The target was an ImmA/IrrE family metallo-endopeptidase from Mogibacterium, possibly a single domain of it.

Target sequence: MTRYEKLLAEYEDRVSVYERPSLIDGFIIDDCILINTHLTESEKLCILAEELGHYETSVGDLTFLDSIPKLKQEYRARKWGIEKICPYSTIQTAISNGCSNVYELSEELDLSVNFLNEALRYYNFI

Starting antibody Fv, numbered sequentially along each chain: VH: EVQLQESGPGLVQPSQSLSITCTVSGFSLSKYAVHWVRQSPGKGLEWLGVIYAKGKQNYNAAFISRLSISKDNSKSQVFFKMNSLQTNDTAIYFCVRLTGLLVTTDYWGQGTLVTVSA VL: DVLMTQTPLSLPVSLGDQASISCRSSQTEYAEDFYNYLEWYLQKPGQSPKLLIYKGSNRYSGVPDRFSGSGSGTDFTLKISRVEAADLGVYYCFQNFMGPGTFGGGTKLEIK

Predicted starting complex, target first:
């Protein structure tokens, strides 16, 4: 199973995920996630993690979500997604195994370059 | 003190193989990658390849058919072998510990001149 | 492979002048992030290249503050505010964003 398929399986009892042609990469409404079917497997994994971040950081009191700015809501979701599929220790291990730049990390971790640059900034590698 | 030192043949005839040994000190080859770079009047600096801490190699596509990098961690040595040399392979060859995501310093060997001449 | 194009090839200066060296990348995707993987090297005659700038604008240990790196998009600049005799040599930009890493063609900083 790919990393994307494993993450889908982890959430199969909690969210419904649909792959369709789309102008945007993905979105979530309630417990339904749409992912653009034209994305690569690594892109789909990264988008799924971001949408699950919104799911996980919005569970509970919706009044609280309305009380914080949209930028903070996006940050909370991105933080969750990064930590879920790209923990700090995962990056450290890849570097110890010989990855020296973001392209090598992308190949080693099967994550998009865009997502990895976000993760590297989040953890202060760059 | 981190040091890298290249030892090579100096003169090589066309169509022969080049072997260079890089001896390192002040760091472990099990923890750091070693890169190879050459410098020629016609092309300046060219990155040739790398051997990573865990032993995986990566090569410049232009050289992959004739280049081999290996190492012996216990001897602190990296081995560079390039086959089928031609006169345009005349260059100064360096072994290098380049900056990476966790490494903010680089260290270059002093270089070894390799001349390919009949 | 990412092509790094340096200009000028030769930059004659008088001591004390400001010098500016340009480097352009063929990598248009991820341009905002690419700068974090840009490096500058100085090679003096008879010596190995020495790191000056890493991660786009960070000065390496012992590099004087008269050296500064900047850039945006695909265009990057190394500036030397007051050229000294010790600064003469060949300057290279280098990208470590994706393999293989690539050097620019070099810029020779020399006396008029």

All structures and binding effects here were predicted by computation, and none was measured.

## Trial 1: CDR-L1 and CDR-L3

By the model's reckoning, the light-chain Tyr30Phe + Asn96Asp variant was a weaker binder than the incumbent, the starting design. Tyr30 had rested against target Val113 and Asn114, while Asn96 had grazed target Ser100 and Asn101. The variant could not be placed reliably, and the cost of removing a hydroxyl could not be separated from that of adding a charge.

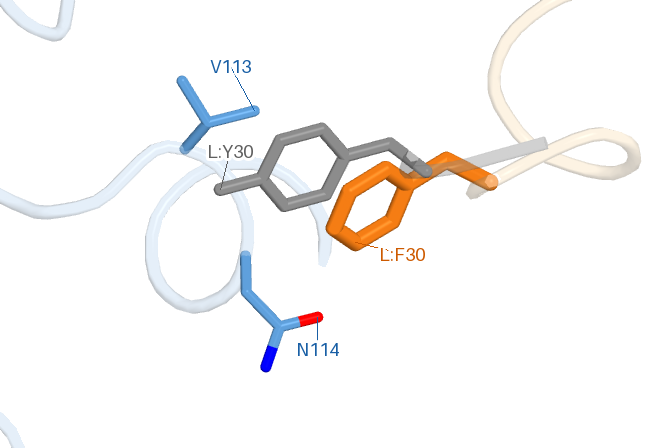
Light-chain Tyr30Phe beside target Val113 and Asn114, with the old side chain gray, the new one orange and target residues blue. Here and below, any dashes link polar atoms that lie close in one sampled model; only those that persist from model to model count as bonds in the text.

## Trial 2: CDR-L1

When light-chain Tyr37Phe was introduced, the predicted complex was weaker. Tyr37 had packed against target Val102 and Ile126 and hydrogen-bonded to target Asn117. No dependable structure emerged, but phenylalanine lacks only the hydroxyl, so losing that hydrogen bond was the likely cause.

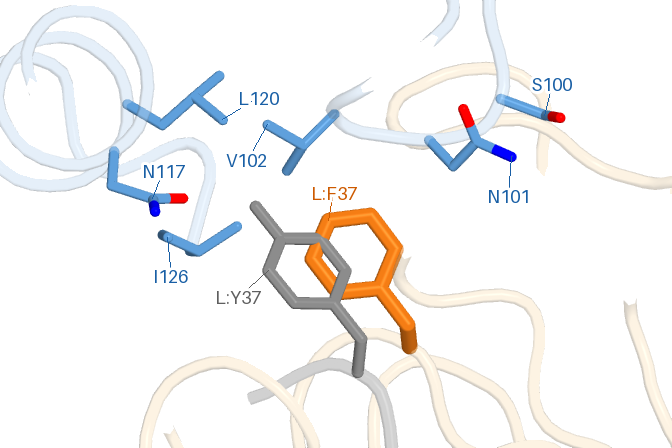
Light-chain Tyr37Phe with target Val102, Asn117 and Ile126.

## Trial 3: CDR-L1

Introduced into this binder, light-chain Asp33Tyr was a predicted improvement for binding and became the incumbent. Asp33 had formed a hydrogen bond with target Asn117 and a salt bridge with target Arg121. Tyr33 instead lay against target Asn117, Glu118 and Arg121 and hydrogen-bonded to target Asn114 and Glu118. Broader coverage of this helix apparently outweighed both the lost salt bridge and a new, potentially repulsive approach of light-chain Glu32 to target Glu118.

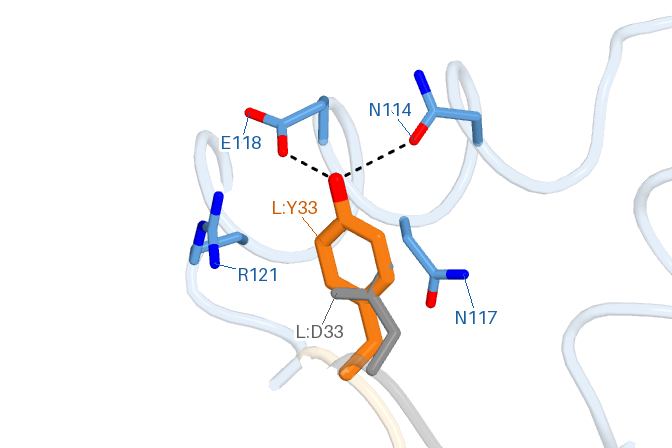
Light-chain Asp33Tyr with target Asn114, Asn117, Glu118 and Arg121.

## Trial 4: CDR-L2 and CDR-L3

Put simply, light-chain Lys55Ala + Phe97Arg made the modelled binder stick to the target far less tightly. Lys55 had hydrogen-bonded to the backbone of target Phe125 and touched target Ile126; Phe97 had packed against target Val102 and Tyr103. The variant's position was uncertain. Alanine cannot supply that side-chain bond, and arginine brings charge to a largely nonpolar contact, so either could have contributed.

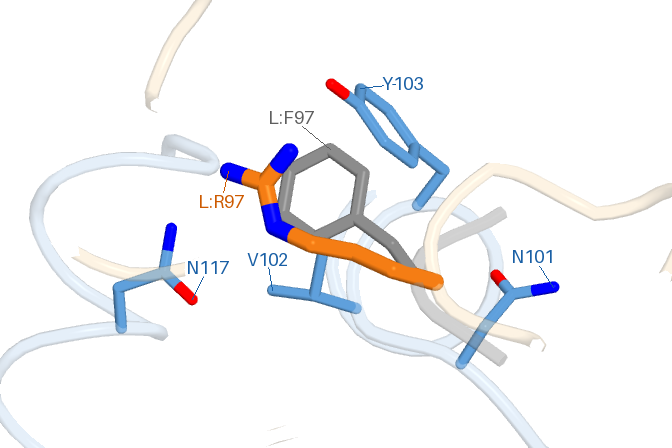
Light-chain Phe97Arg with target Val102 and Tyr103.

## Trial 5: CDR-L1

The light-chain Glu29Asp + Asn36Leu variant was predicted to bind less tightly than the incumbent. The shorter Asp29 lost a marginal contact with target Tyr103, while Leu36 met target Ile126 as Asn36 had. These small differences did not explain the decline.

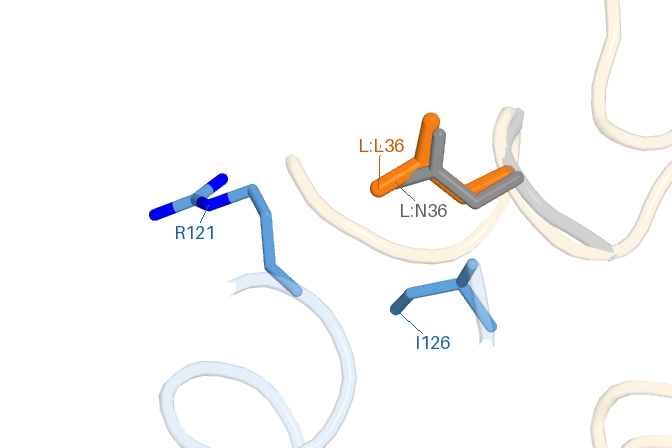
Light-chain Asn36Leu with target Arg121 and Ile126.

## Trial 6: CDR-H2 and CDR-L1

For binding to the target, heavy-chain Tyr52Arg + light-chain Tyr37Gly was predicted to be detrimental. Tyr52 had contacted target Gly98 and hydrogen-bonded to target Ser100 and Glu104. In a shifted pose, Arg52 bonded to the backbone of target Glu104 and paired with target Glu107, and further salt bridges appeared elsewhere. Gly37, however, retained none of the tyrosine's contacts with target Val102, Asn117 and Ile126. The added charge pairs seemingly could not replace the two aromatic side chains.

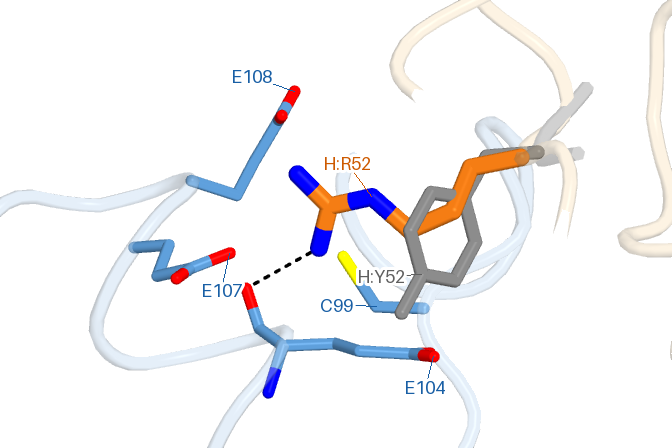
Heavy-chain Tyr52Arg with target Glu104, Glu107 and Glu108, the old binder laid onto the new pose.

## Trial 7: CDR-H3, CDR-L1 and CDR-L3

The model rated heavy-chain Gly100Ser + light-chain Asn36Phe + light-chain Met98Gly a stronger binder than the incumbent, and all three edits were carried forward. Phe36 kept the contact with target Ile126 and added target Arg121, whose long side chain can lie along an aromatic ring. Heavy-chain Ser100 newly brushed target Ser100, while light-chain Gly98 gave up methionine's packing on target Tyr103 for a faint contact.

The pose also shifted. Heavy-chain Lys31 bonded to the backbone of target Ser96, heavy-chain Ala53 met target Gly98, and heavy-chain Lys54 paired with target Glu108. Light-chain Glu32 no longer lay near target Glu118, although light-chain Tyr33 lost its hydrogen bond there. No single edit could be credited.

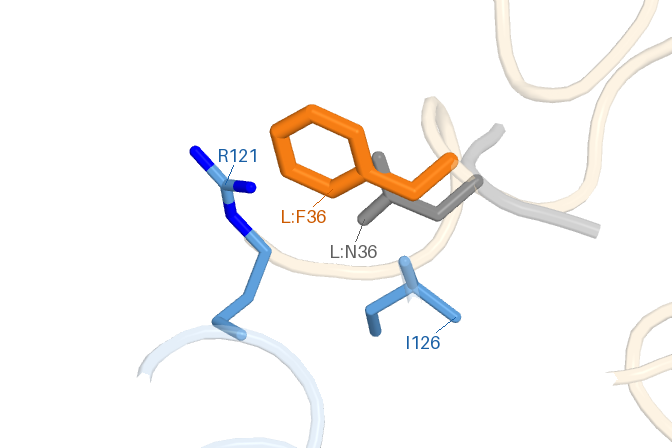
Light-chain Asn36Phe with target Arg121 and Ile126.

## Trial 8: CDR-H2, CDR-L1 and CDR-L3

With heavy-chain Tyr52Lys + light-chain Tyr37Val + light-chain Phe97Val, the computed complex was much weaker. Tyr52 had rested on target Glu104, Tyr37 had engaged target Asn117 and Ile126, and Phe97 had covered target Val102, Tyr103 and Asn117. No reliable binding mode was found. Removing these rings together probably stripped away too much packing.

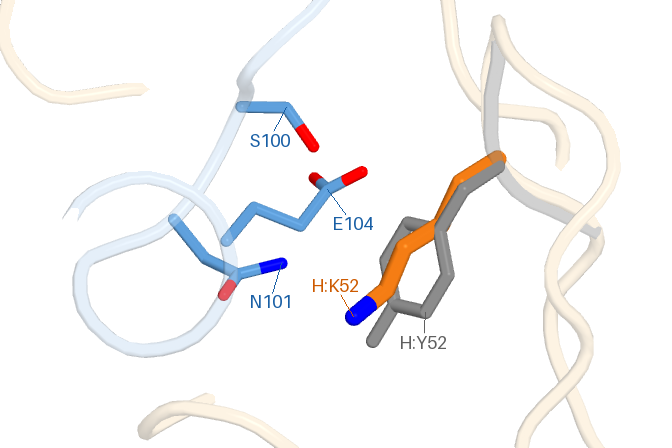
Heavy-chain Tyr52Lys with target Ser100, Asn101 and Glu104, the variant laid onto the earlier design's pose.

## Trial 9: CDR-H3 and CDR-L3

Heavy-chain Leu101Tyr + light-chain Phe97Tyr was a predicted improvement for binding, giving a new incumbent. Tyr101 preserved leucine's contacts with target Ile95, Ser100, Asn101, Leu105 and Leu120, extended to target Phe125 and Ile126, and hydrogen-bonded to the backbone of target Val102. Tyr97 stayed against target Tyr103, lost its packing on target Val102 and gained a hydrogen bond to target Asn117. Both sites appeared to suit a ring with a polar tip, although neither edit was tested alone.

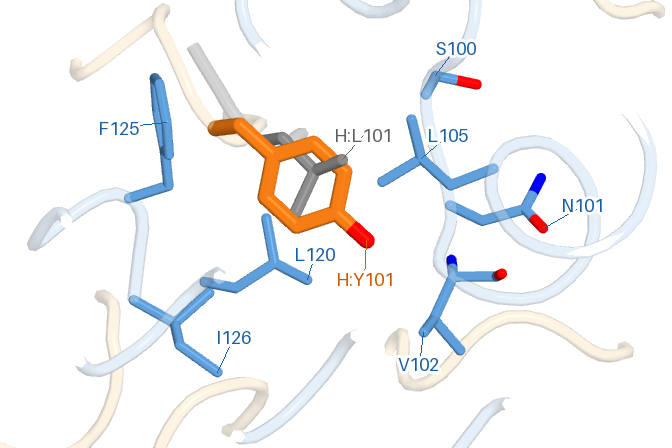
Heavy-chain Leu101Tyr with target Val102, Leu105, Leu120, Phe125 and Ile126.

## Trial 10: CDR-H1, CDR-H2 and CDR-L1

Heavy-chain Ser30Thr + heavy-chain Tyr52Asn + light-chain Glu29Leu was expected to make the binder stick far less tightly. Ser30 had only skimmed target Asn97, Tyr52 had packed against target Glu104, and Glu29 had held no lasting contact. The variant could not be positioned with confidence, and this trial alone could not apportion the loss.

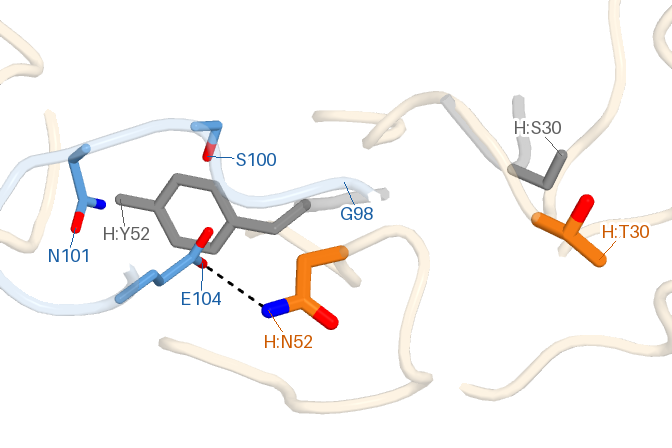
Heavy-chain Tyr52Asn + Ser30Thr with target Gly98, Ser100, Asn101 and Glu104.

## Trial 11: CDR-H1

The heavy-chain Ala33Ser variant was predicted to bind about as tightly as the incumbent and was not retained. Serine turned a slight contact with target Ser100 into a hydrogen bond, and light-chain Tyr97 reached target Val102. Heavy-chain Lys31 lost its bond to target Ser96, so the changes may have cancelled.

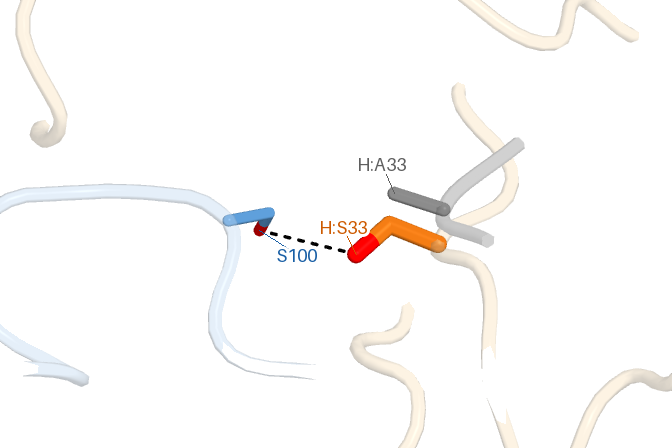
Heavy-chain Ala33Ser with target Ser100.

## Trial 12: CDR-H2

For predicted binding, heavy-chain Tyr52Asn was detrimental. Where tyrosine had packed against target Glu104, asparagine made only glancing contact with it and target Gly98. Light-chain Tyr97 gained target Val102, but heavy-chain Lys31 and Ala53 lost target Ser96 and Gly98, respectively. The ring therefore seemed to support neighbouring contacts as well as its own.

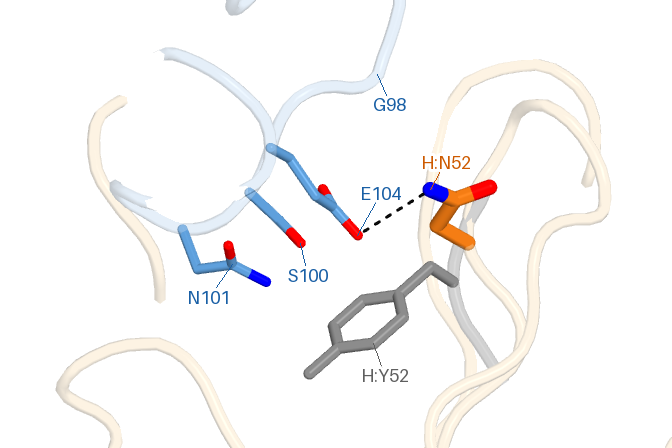
Heavy-chain Tyr52Asn with target Gly98 and Glu104.

## Trial 13: CDR-H1, CDR-H2 and CDR-L2

By the model's reckoning, heavy-chain Ala33Ser + heavy-chain Tyr52Asn + light-chain Asn58Lys bound more weakly than the incumbent. Asn52 rested on target Gly98 instead of Glu104, Ser33 lost touch with target Ser100, and position 58 made no stable contact before or after. The heavy-chain Lys31 bond disappeared again. Given trial 12, losing Tyr52 plausibly accounted for the decline.

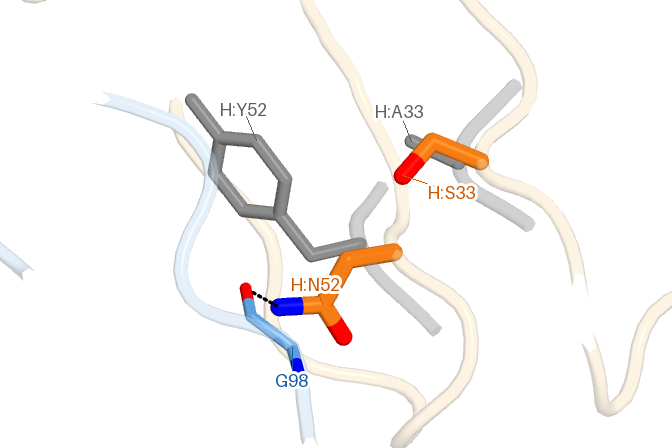
Heavy-chain Tyr52Asn + Ala33Ser with target Gly98, the old binder laid onto the new pose.

## Trial 14: CDR-H3 and CDR-L1

When heavy-chain Tyr101Met + light-chain Tyr33Asn + light-chain Phe36Trp was introduced, the modelled complex was much weaker. Met101 lost target Ser100, Phe125 and Ile126, along with the backbone bond to target Val102. Asn33 hydrogen-bonded to target Arg121 but no longer packed against it or target Glu118. Trp36, despite its larger ring, retained only target Ile126. Reduced coverage at all three sites probably contributed.

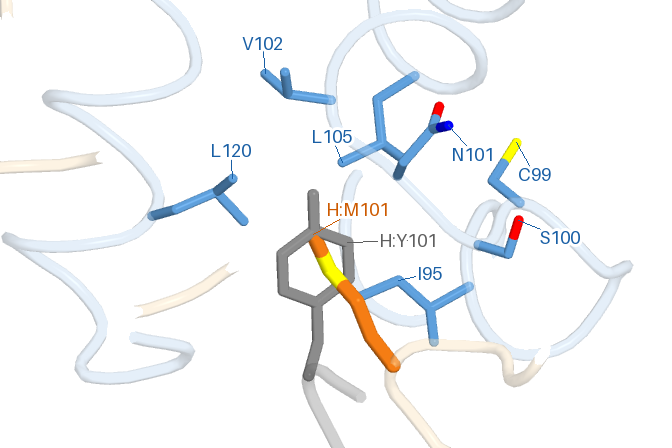
Heavy-chain Tyr101Met with target Ile95, Asn101, Val102, Leu105 and Leu120.

## Trial 15: CDR-H1 and CDR-L1

Introduced together, heavy-chain Ala33Ser + light-chain Glu29Leu was a large predicted setback for binding. Ala33 had only brushed target Ser100, Glu29 had no persistent partner, and the variant yielded no trustworthy pose. Since Ala33Ser alone had been about neutral, the comparison implicated Glu29Leu, which was also present in trial 10. The contacts did not explain why.

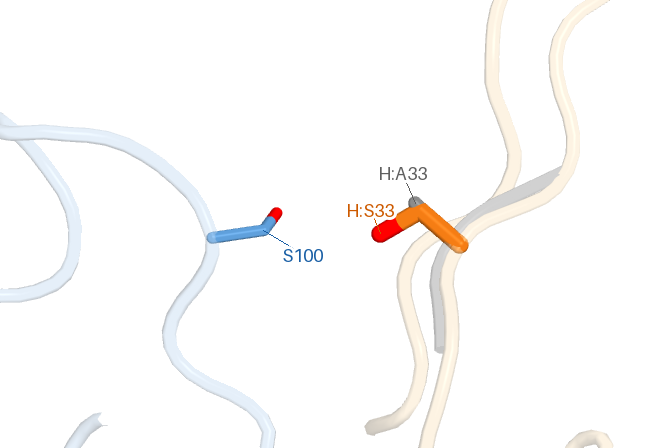
Heavy-chain Ala33Ser with target Ser100, the variant laid onto the earlier design's pose.

## Final design and target preferences

The best design came from trial 9. It carried heavy-chain Gly100Ser + Leu101Tyr and light-chain Asp33Tyr + Asn36Phe + Phe97Tyr + Met98Gly. It was predicted to bind far better than the start, with moderate confidence in the modelled interface.

Final sequence: VH: EVQLQESGPGLVQPSQSLSITCTVSGFSLSKYAVHWVRQSPGKGLEWLGVIYAKGKQNYNAAFISRLSISKDNSKSQVFFKMNSLQTNDTAIYFCVRLTSYLVTTDYWGQGTLVTVSA VL: DVLMTQTPLSLPVSLGDQASISCRSSQTEYAEYFYFYLEWYLQKPGQSPKLLIYKGSNRYSGVPDRFSGSGSGTDFTLKISRVEAADLGVYYCFQNYGGPGTFGGGTKLEIK

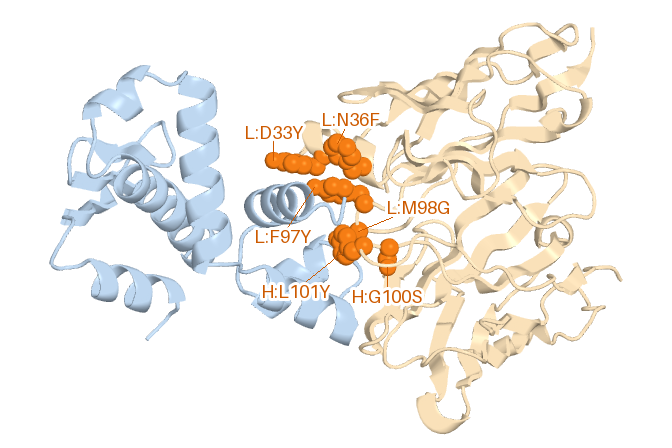
The whole final complex, with the target pale blue, the binder pale orange and side chains that differ from the start as orange spheres.

The predictions favored aromatic side chains, often with a hydrogen-bonding tip. Heavy-chain Tyr101 covered the hydrophobic patch formed by target Ile95, Leu105, Leu120, Phe125 and Ile126, flanked by heavy-chain Leu102, while heavy-chain Tyr52 rested on target Glu104. Light-chain Tyr30, Tyr33 and Phe36 lined the target helix from Val113 to Arg121. Light-chain Tyr37 and Tyr97 both bonded to target Asn117, and heavy-chain Lys31 and light-chain Lys55 bonded to the target backbone. Support was most direct for the tyrosines at light-chain 33 and 37 and heavy-chain 52, where single edits were tested.

The predictions disfavored removing the light-chain Tyr37 hydroxyl, exchanging interface rings for small or charged side chains even when salt bridges formed, and replacing light-chain Glu29, particularly with leucine, despite its lack of a steady target contact.